Nanobody design against the addiction module toxin RelE

The target was the addiction module toxin RelE from Bacillota: MSEVLPPNVWFFPDARADLGRLDRSQRVLVLRAIVKIARAPDQVGKPLGHLAGLNLAGFRSVYVDRKRIRIVWKVAETGVVQVAVIAAVAEREGLVVYRTAAQRREAIDAWIQKRIESSG

The starting nanobody, numbered sequentially along the chain, was: QVQLQESGGGLVQAGGSLRLSCAASGSISSIDIAGWYRQAPGKQREFVAISSSTSATYAGSVKGRFTISRDNAKNTVYLQMNSLEPEDTAVYYCNVEVGRNFYWGQGTQVTVSA

Here is the predicted structure of the unmutated complex.
């Protein structure tokens, strides 16, 4: 990935691995969409709540690549700036990406807290 | 670049203890976030413990039994695992964040027999 990401975009480690499963052209489209998400993390895409028994409160999603890929992120507040925390990225396959984000939620929340504590 | 070397895994009876180590080497300024994850066969990798320099958070299933710690002088991260149960059987992975870069260890097997 050669593009410089905005400083208010954080990739959860497993979400960075998600990008590696996409082909190069798809990764470019995803990264461009993430730049747009960073401009207004709480306004871009659609908010998720409880969806099909999954707790996705605080998460948002958007489609890219002719609705073939879904990006899921969480909005985090650092006190000064909103951060888009990328939680999962996958080709569209039913609810798979949403189940993935929900399964990662506990780890993501803990990780966000630790990263805020580590920020200089 | 940073390389991680995990150690301390093995076979232990239920109720026993193990201490895992994750030694980081290479071009390291400091470890910002350290974590332990585990993956049992056929399951997704799950969160075990994550720490900053000031605090730690644990998965509910290990809280009170496991302790993450670090030795910054040695760039080493530890996981003290007490009161081990067969359900703790998994490959344990260390993860460290240095700057904005993530590094994963190769994993160390922990097997807890009844």

None of these binders was made or assayed, so every structure and outcome here is a prediction.

Step 1 combined Ile33Val in the binder's CDR1 with Ala56Leu in CDR2. Ile33 had packed against the target's helical Trp111, Lys114 and Arg115, while Ala56 only grazed Lys114. The pair underperformed the starting design by a wide margin in silico and was dropped. No reliable binding pose emerged. Lost packing at 33 or crowding at 56 could have been responsible.

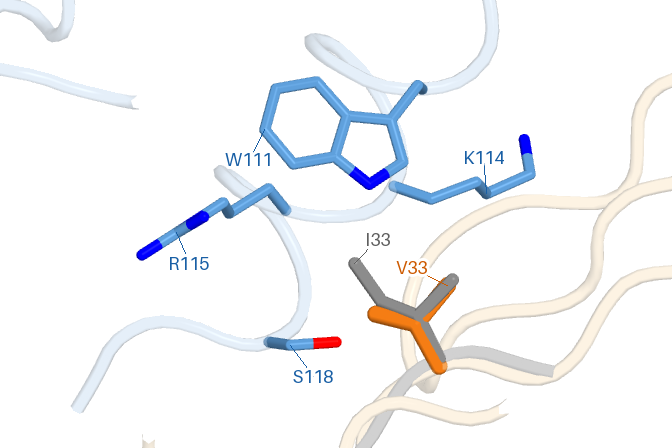
Ile33Val laid onto the earlier pose beside Trp111, Lys114, Arg115 and Ser118, with the old side chain gray, the new one orange and target residues blue. Dashes in these pictures mark polar contacts in a single prediction; the discussion ignores those that don't recur across predictions.

Step 2 made Glu97Asp in CDR3, where the glutamate formed a salt bridge with the target's Arg115. Predicted affinity was lower, and the starting design remained the baseline. The variant could not be placed with confidence. Aspartate has the same charge but less reach, which may have mattered in this version of the loop.

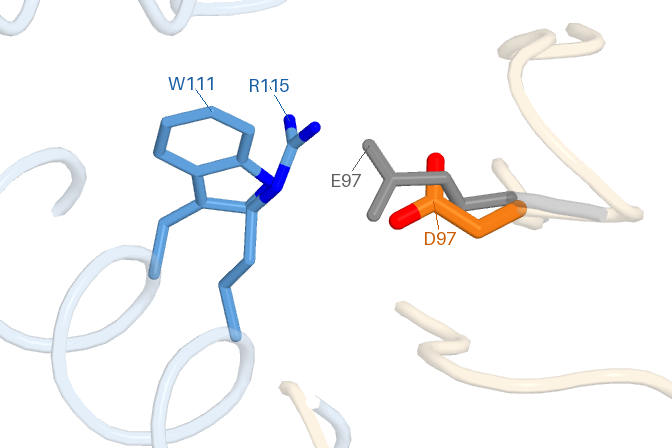
Glu97Asp laid onto the earlier pose, with the target's Trp111 and Arg115.

Step 3 tried Ser55Asp at a CDR2 serine that hydrogen-bonded to both Lys114 and Glu117 on the target. The result was a much poorer predicted binder and was discarded. Its pose was uncertain, but aspartate cannot donate a hydrogen bond as serine does, and its charge would probably repel Glu117.

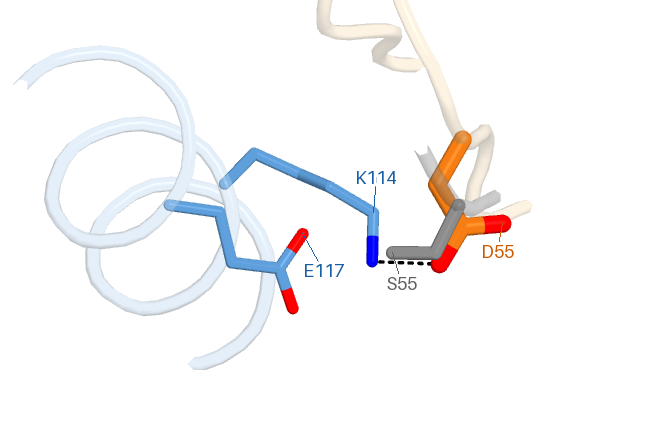
Ser55Asp with the target's Lys114 and Glu117.

Step 4 changed the same serine, between Lys114 and Glu117, with Ser55Thr. Predicted affinity was essentially unchanged, and the baseline kept serine. Threonine made both hydrogen bonds, suggesting that the hydroxyl was what counted and that an extra methyl group was tolerated.

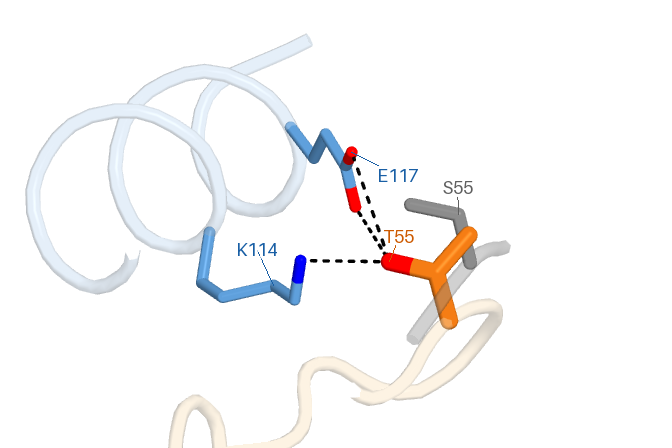
Ser55Thr with the target's Lys114 and Glu117.

In step 5, Ser51Tyr replaced a CDR2 residue that only brushed the target's Lys114. The mutation was predicted to destabilize the complex severely and was not kept. There was no dependable pose to inspect. A large ring here may have displaced the neighboring binder residues that held the target helix.

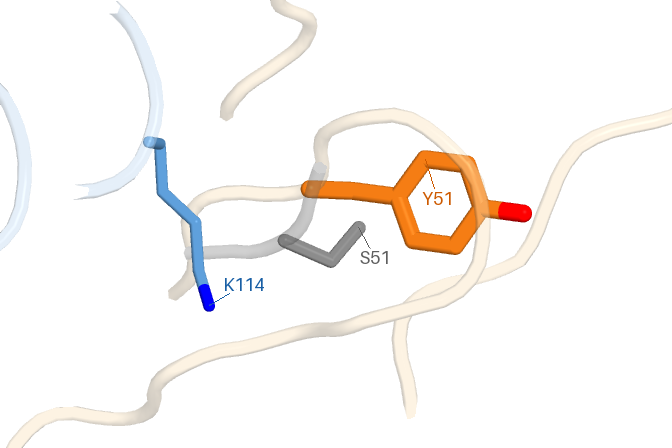
Ser51Tyr with the target's Lys114.

Step 6 tried Ser51His at the same site on the fringe of Lys114. It underperformed the baseline in silico and was set aside. Again the pose was unresolved. Histidine cost less than the larger tyrosine, consistent with limited room at this position.

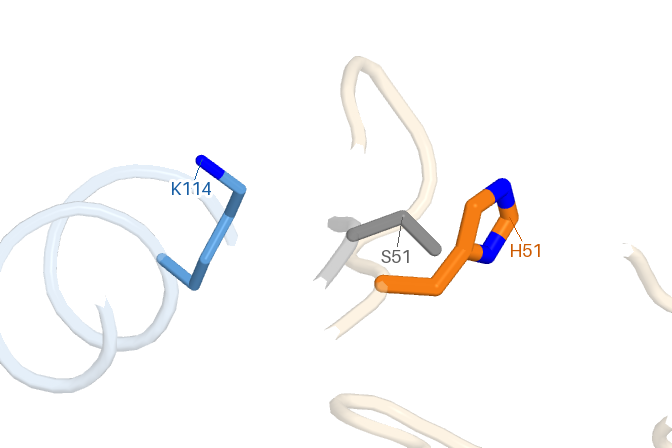
Ser51His with the target's Lys114.

Step 7 applied Ile33Val alone, shortening the side chain that lay against the target's Trp111, Lys114 and Arg115. Predicted affinity fell, so isoleucine stayed. No convincing pose was found. Valine has one carbon fewer and probably filled this patch less well. The larger loss in step 1 suggested that Ala56Leu had added a cost of its own.

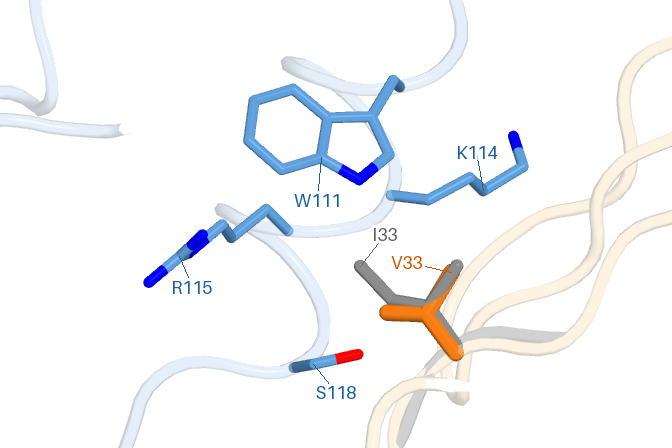
Ile33Val laid onto the earlier pose, with the target's Trp111, Lys114, Arg115 and Ser118.

Step 8 introduced Thr54His in CDR2, where threonine hydrogen-bonded to the target's Glu117. The variant performed about as well as the baseline in silico and was not adopted. Histidine packed against Glu117 instead, and a salt bridge appeared between the binder's framework Arg45 and the target's Asp14. These gains may have offset the lost hydrogen bond.

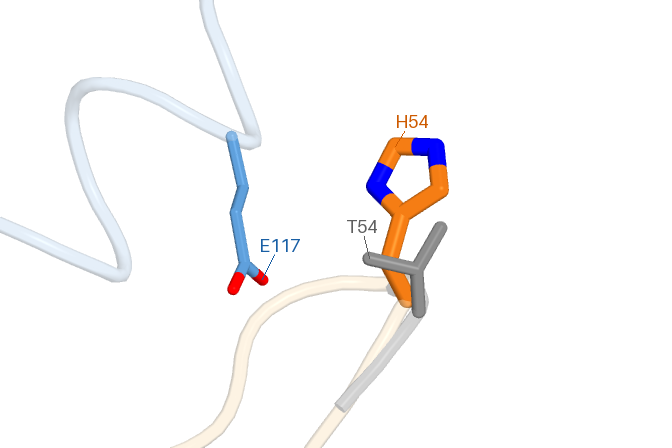
Thr54His with the target's Glu117.

Step 9 made Phe102Tyr in CDR3. The phenylalanine had packed against the target's Pro13, Arg16 and Trp111. This gave a better predicted binder, which became the baseline. Tyrosine packed on Phe11, Pro13 and Trp111 and hydrogen-bonded to Arg115 and the Phe11 backbone. Elsewhere, the binder's Arg45 paired with Asp14, and its Arg100 bonded to the backbone of Val9. The added hydroxyl probably helped by finding polar partners while the ring went on packing.

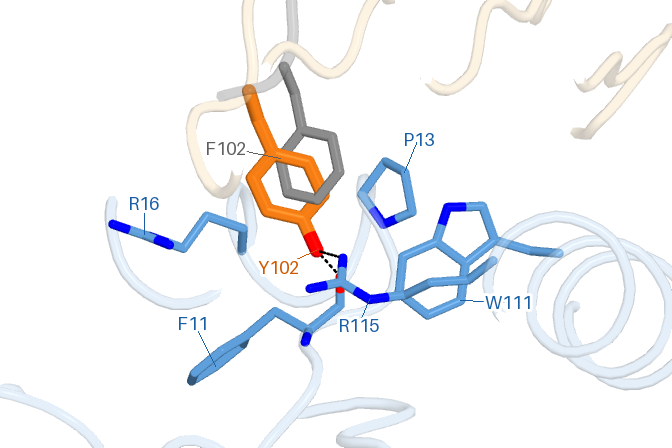
Phe102Tyr with the target's Phe11, Pro13, Arg16, Trp111 and Arg115.

Step 10 paired Ser55Asp with Ala56Gln. The serine had bonded to the target's Lys114 and Glu117, and the alanine had lain at the edge of Lys114. Predicted affinity was far lower, and neither mutation was kept. The binder had no well-defined pose. Ser55Asp had done similar damage alone, so little could be concluded about glutamine.

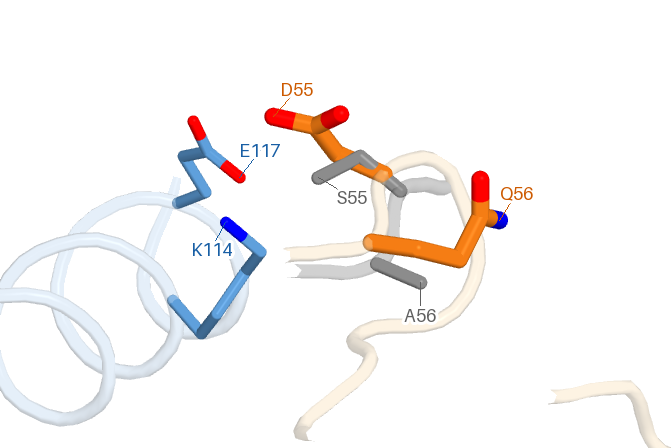
Ser55Asp and Ala56Gln with the target's Lys114 and Glu117.

Step 11 returned to Glu97Asp, now alongside Tyr102, shortening the binder's salt-bridge partner for Arg115. It outperformed the baseline in silico and was carried forward. Asp97 made only slight contact with Trp111 and Arg115. The binder's Ile50 gained packing on Ala107 and its Tyr102 on Arg16, while its Gly60 lost a backbone hydrogen bond to Glu106. These contacts did not clearly explain the gain, but the contrast with step 2 suggested that the effect depended on residue 102.

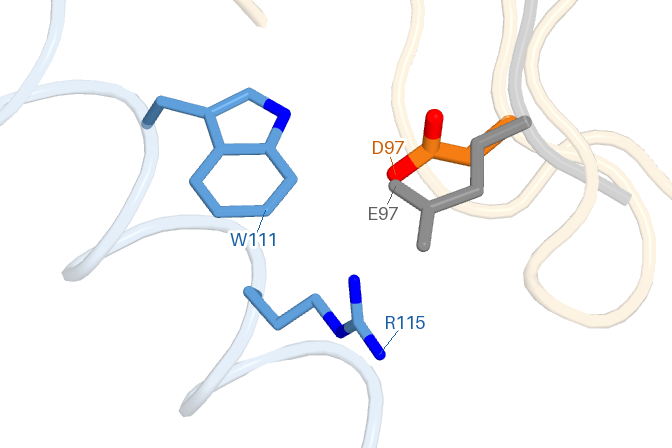
Glu97Asp with the target's Trp111 and Arg115.

Step 12 tried Asn101Ile at a CDR3 position with no lasting target contact. The variant was a poorer predicted binder and was dropped. Isoleucine made no stable contact either. The binder's Asp32 traded its backbone hydrogen bond to Ser118 for another bond to that residue, and its Arg100 packed on Arg115. These shifts offered no clear explanation.

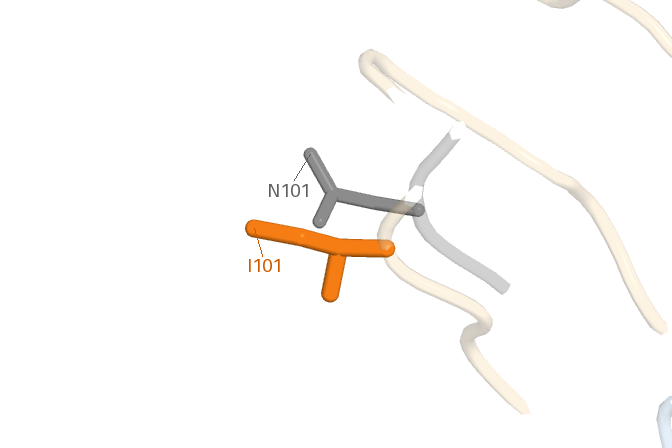
Asn101Ile, with no target residue near enough to be drawn.

Step 13 combined Asp32Tyr in CDR1 with the reversion Tyr102Phe. Asp32 had bonded through its backbone to the target's Ser118. Tyr102 had packed on Phe11, Pro13, Arg16 and Trp111 and hydrogen-bonded to Phe11 and Arg115. Together the mutations were predicted to destabilize the complex greatly, and both were discarded. No trustworthy pose remained. The reversion removed the hydroxyl and recreated the Asp97 and Phe102 pairing of step 2, although Tyr32 may have shared the blame.

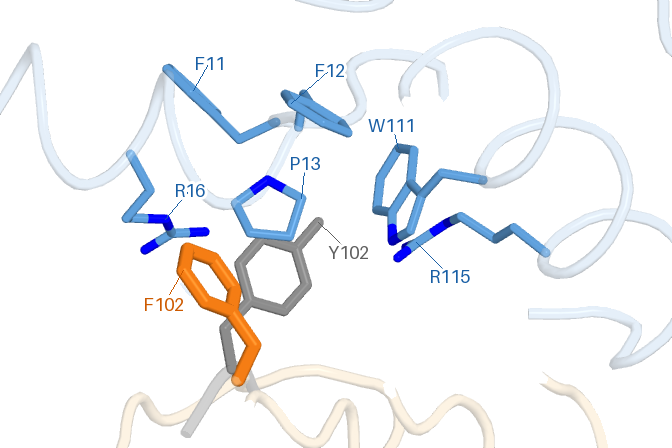
Tyr102Phe with the target's Phe11, Phe12, Pro13, Arg16, Trp111 and Arg115.

Step 14 joined Asp32Tyr, at the backbone contact with Ser118, to Ser52Asn in CDR2. Ser52 had packed on the target's Lys114 and Glu117 and hydrogen-bonded to the latter. The pair underperformed in silico, leaving the baseline as it was. Tyr32 packed on Arg115 and Ser118, while Asn52 bonded to Glu117 and the Lys114 backbone. However, the binder lost hydrogen bonds from Asp32 to Ser118, Thr54 to Glu117 and Tyr102 to Arg115. Those losses probably outweighed the new contacts, though neither mutation could be singled out.

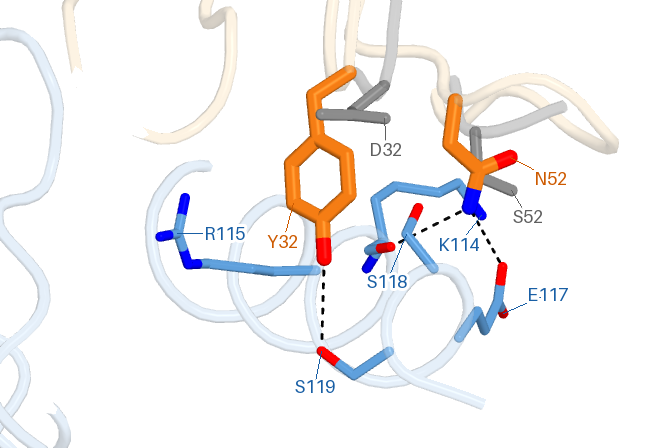
Ser52Asn and Asp32Tyr with the target's Lys114, Arg115, Glu117, Ser118 and Ser119.

Step 15 made Arg100Trp, replacing a CDR3 arginine that sat near the like-charged Arg115 of the target. Predicted affinity was lower, and arginine was retained. The binder adopted a different pose, with tryptophan against the target's Leu5, Phe11, Arg16 and Leu19. The ring may have favored this largely hydrophobic patch at the expense of the original fit.

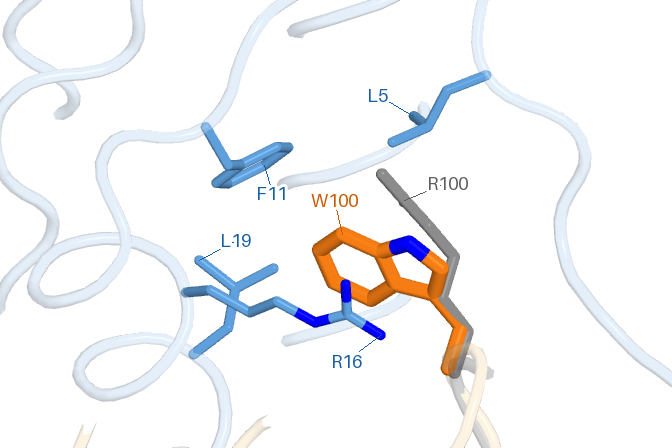
Arg100Trp, with the old binder laid onto the new pose beside the target's Leu5, Phe11, Arg16 and Leu19.

Step 16 combined Gly99Asn and Tyr102Asp in CDR3. Gly99 had no persistent target contact, whereas Tyr102 packed on Phe11, Pro13, Arg16 and Trp111 and bonded to Phe11 and Arg115. The pair outperformed the baseline by a large margin in silico and replaced it. Asp102 kept the packing on Pro13 and formed a salt bridge with Arg16, and the binder's Arg100 gained packing on Pro7 and Arg115. Asn99 made no regular contact. A negative charge plausibly suited this arginine-rich surface, but replacing the flexible glycine may also have shaped the loop, and the two effects were not separated.

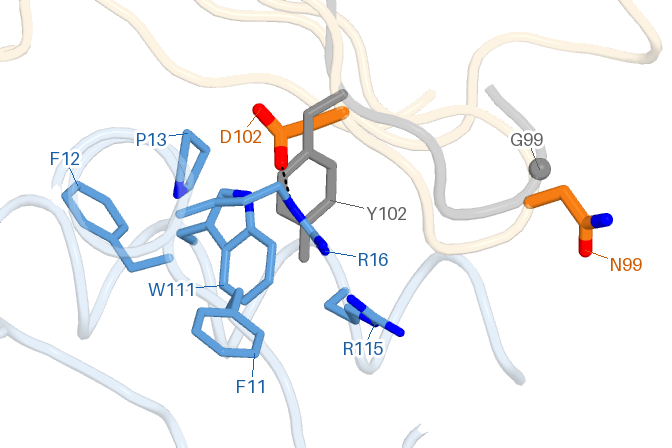
Tyr102Asp and Gly99Asn with the target's Phe11, Phe12, Pro13, Arg16, Trp111 and Arg115.

Step 17 introduced Ile33Arg where isoleucine packed on the target's Trp111, Lys114 and Arg115. The variant was a far poorer predicted binder and was rejected. Its placement was unreliable, but arginine would have put a positive charge beside two others and removed a compact hydrophobic contact.

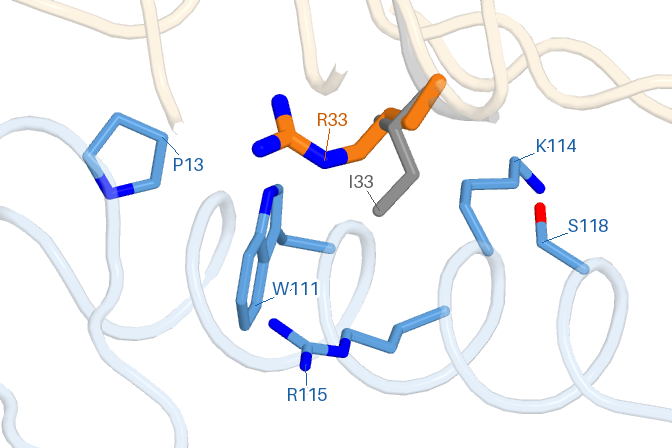
Ile33Arg laid onto the earlier pose, with the target's Pro13, Trp111, Lys114, Arg115 and Ser118.

Step 18 combined Asp32Glu with Asp102Ser. Asp32 had bonded through its backbone to the target's Ser118, and Asp102 had packed on Pro13 and paired with Arg16. Predicted affinity dropped, and neither mutation was kept. Glu32 preserved the backbone bond, but Ser102 hardly reached Pro13 and lost the salt bridge. The binder also lost Arg100's contacts with Pro7 and a salt bridge that Asp97 had by then formed with Arg115. This pointed to the missing charge at 102, though it was not tested alone.

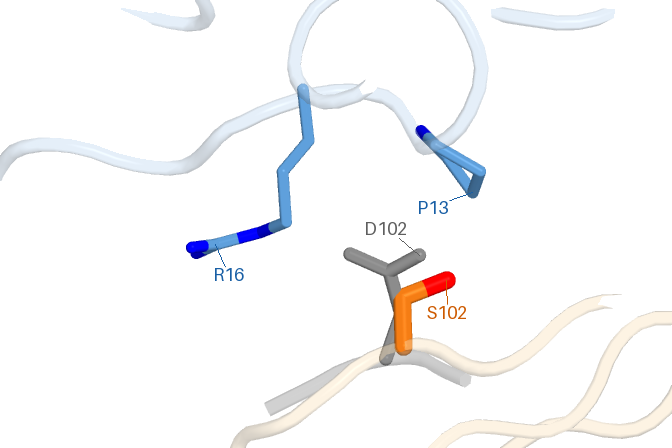
Asp102Ser with the target's Pro13 and Arg16.

The best design overall came from step 16. It differed from the start by Glu97Asp, Gly99Asn and Phe102Asp, and was a far better predicted binder with a confidently modelled interface.

Its sequence was: QVQLQESGGGLVQAGGSLRLSCAASGSISSIDIAGWYRQAPGKQREFVAISSSTSATYAGSVKGRFTISRDNAKNTVYLQMNSLEPEDTAVYYCNVDVNRNDYWGQGTQVTVSA

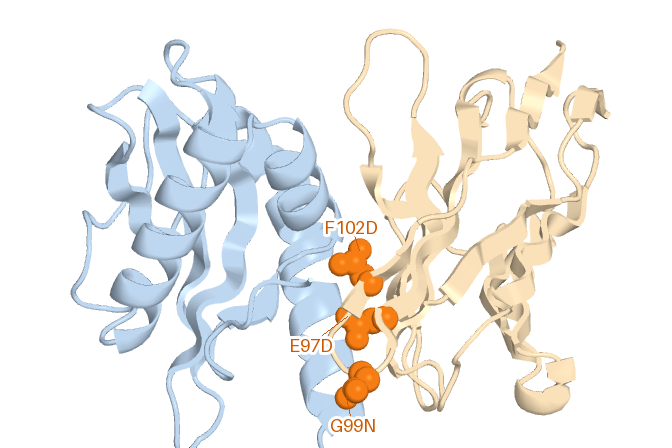
The whole final complex, with the target pale blue, the binder pale orange and the side chains that differ from the start as orange spheres.

The predictions favored a binder that held both the target's Trp111 helix and the region around Pro13 and Arg16. On the helix, they preferred isoleucine at binder position 33 against Trp111, Lys114 and Arg115, and a small hydroxyl side chain at 55 between Lys114 and Glu117. Phe47 and Ile50 supplied further packing, and Ser52, Thr54 and Thr57 added hydrogen bonds. In CDR3, the best combination had Asp97 facing Arg115, Asp102 facing Arg16, Asn99 in the loop and Arg100 bonding to the backbone of Pro7 and Val9. The framework's Arg45 paired with the target's Asp14, and its Trp104 packed on Pro13 and Asp14.

The predictions disfavored valine or arginine at 33, rings at 51, aspartate at 55, tryptophan at 100 and isoleucine at 101. They favored choosing residues 97 and 102 together, since Asp97 fared poorly beside phenylalanine but appeared in the leading designs beside tyrosine or aspartate.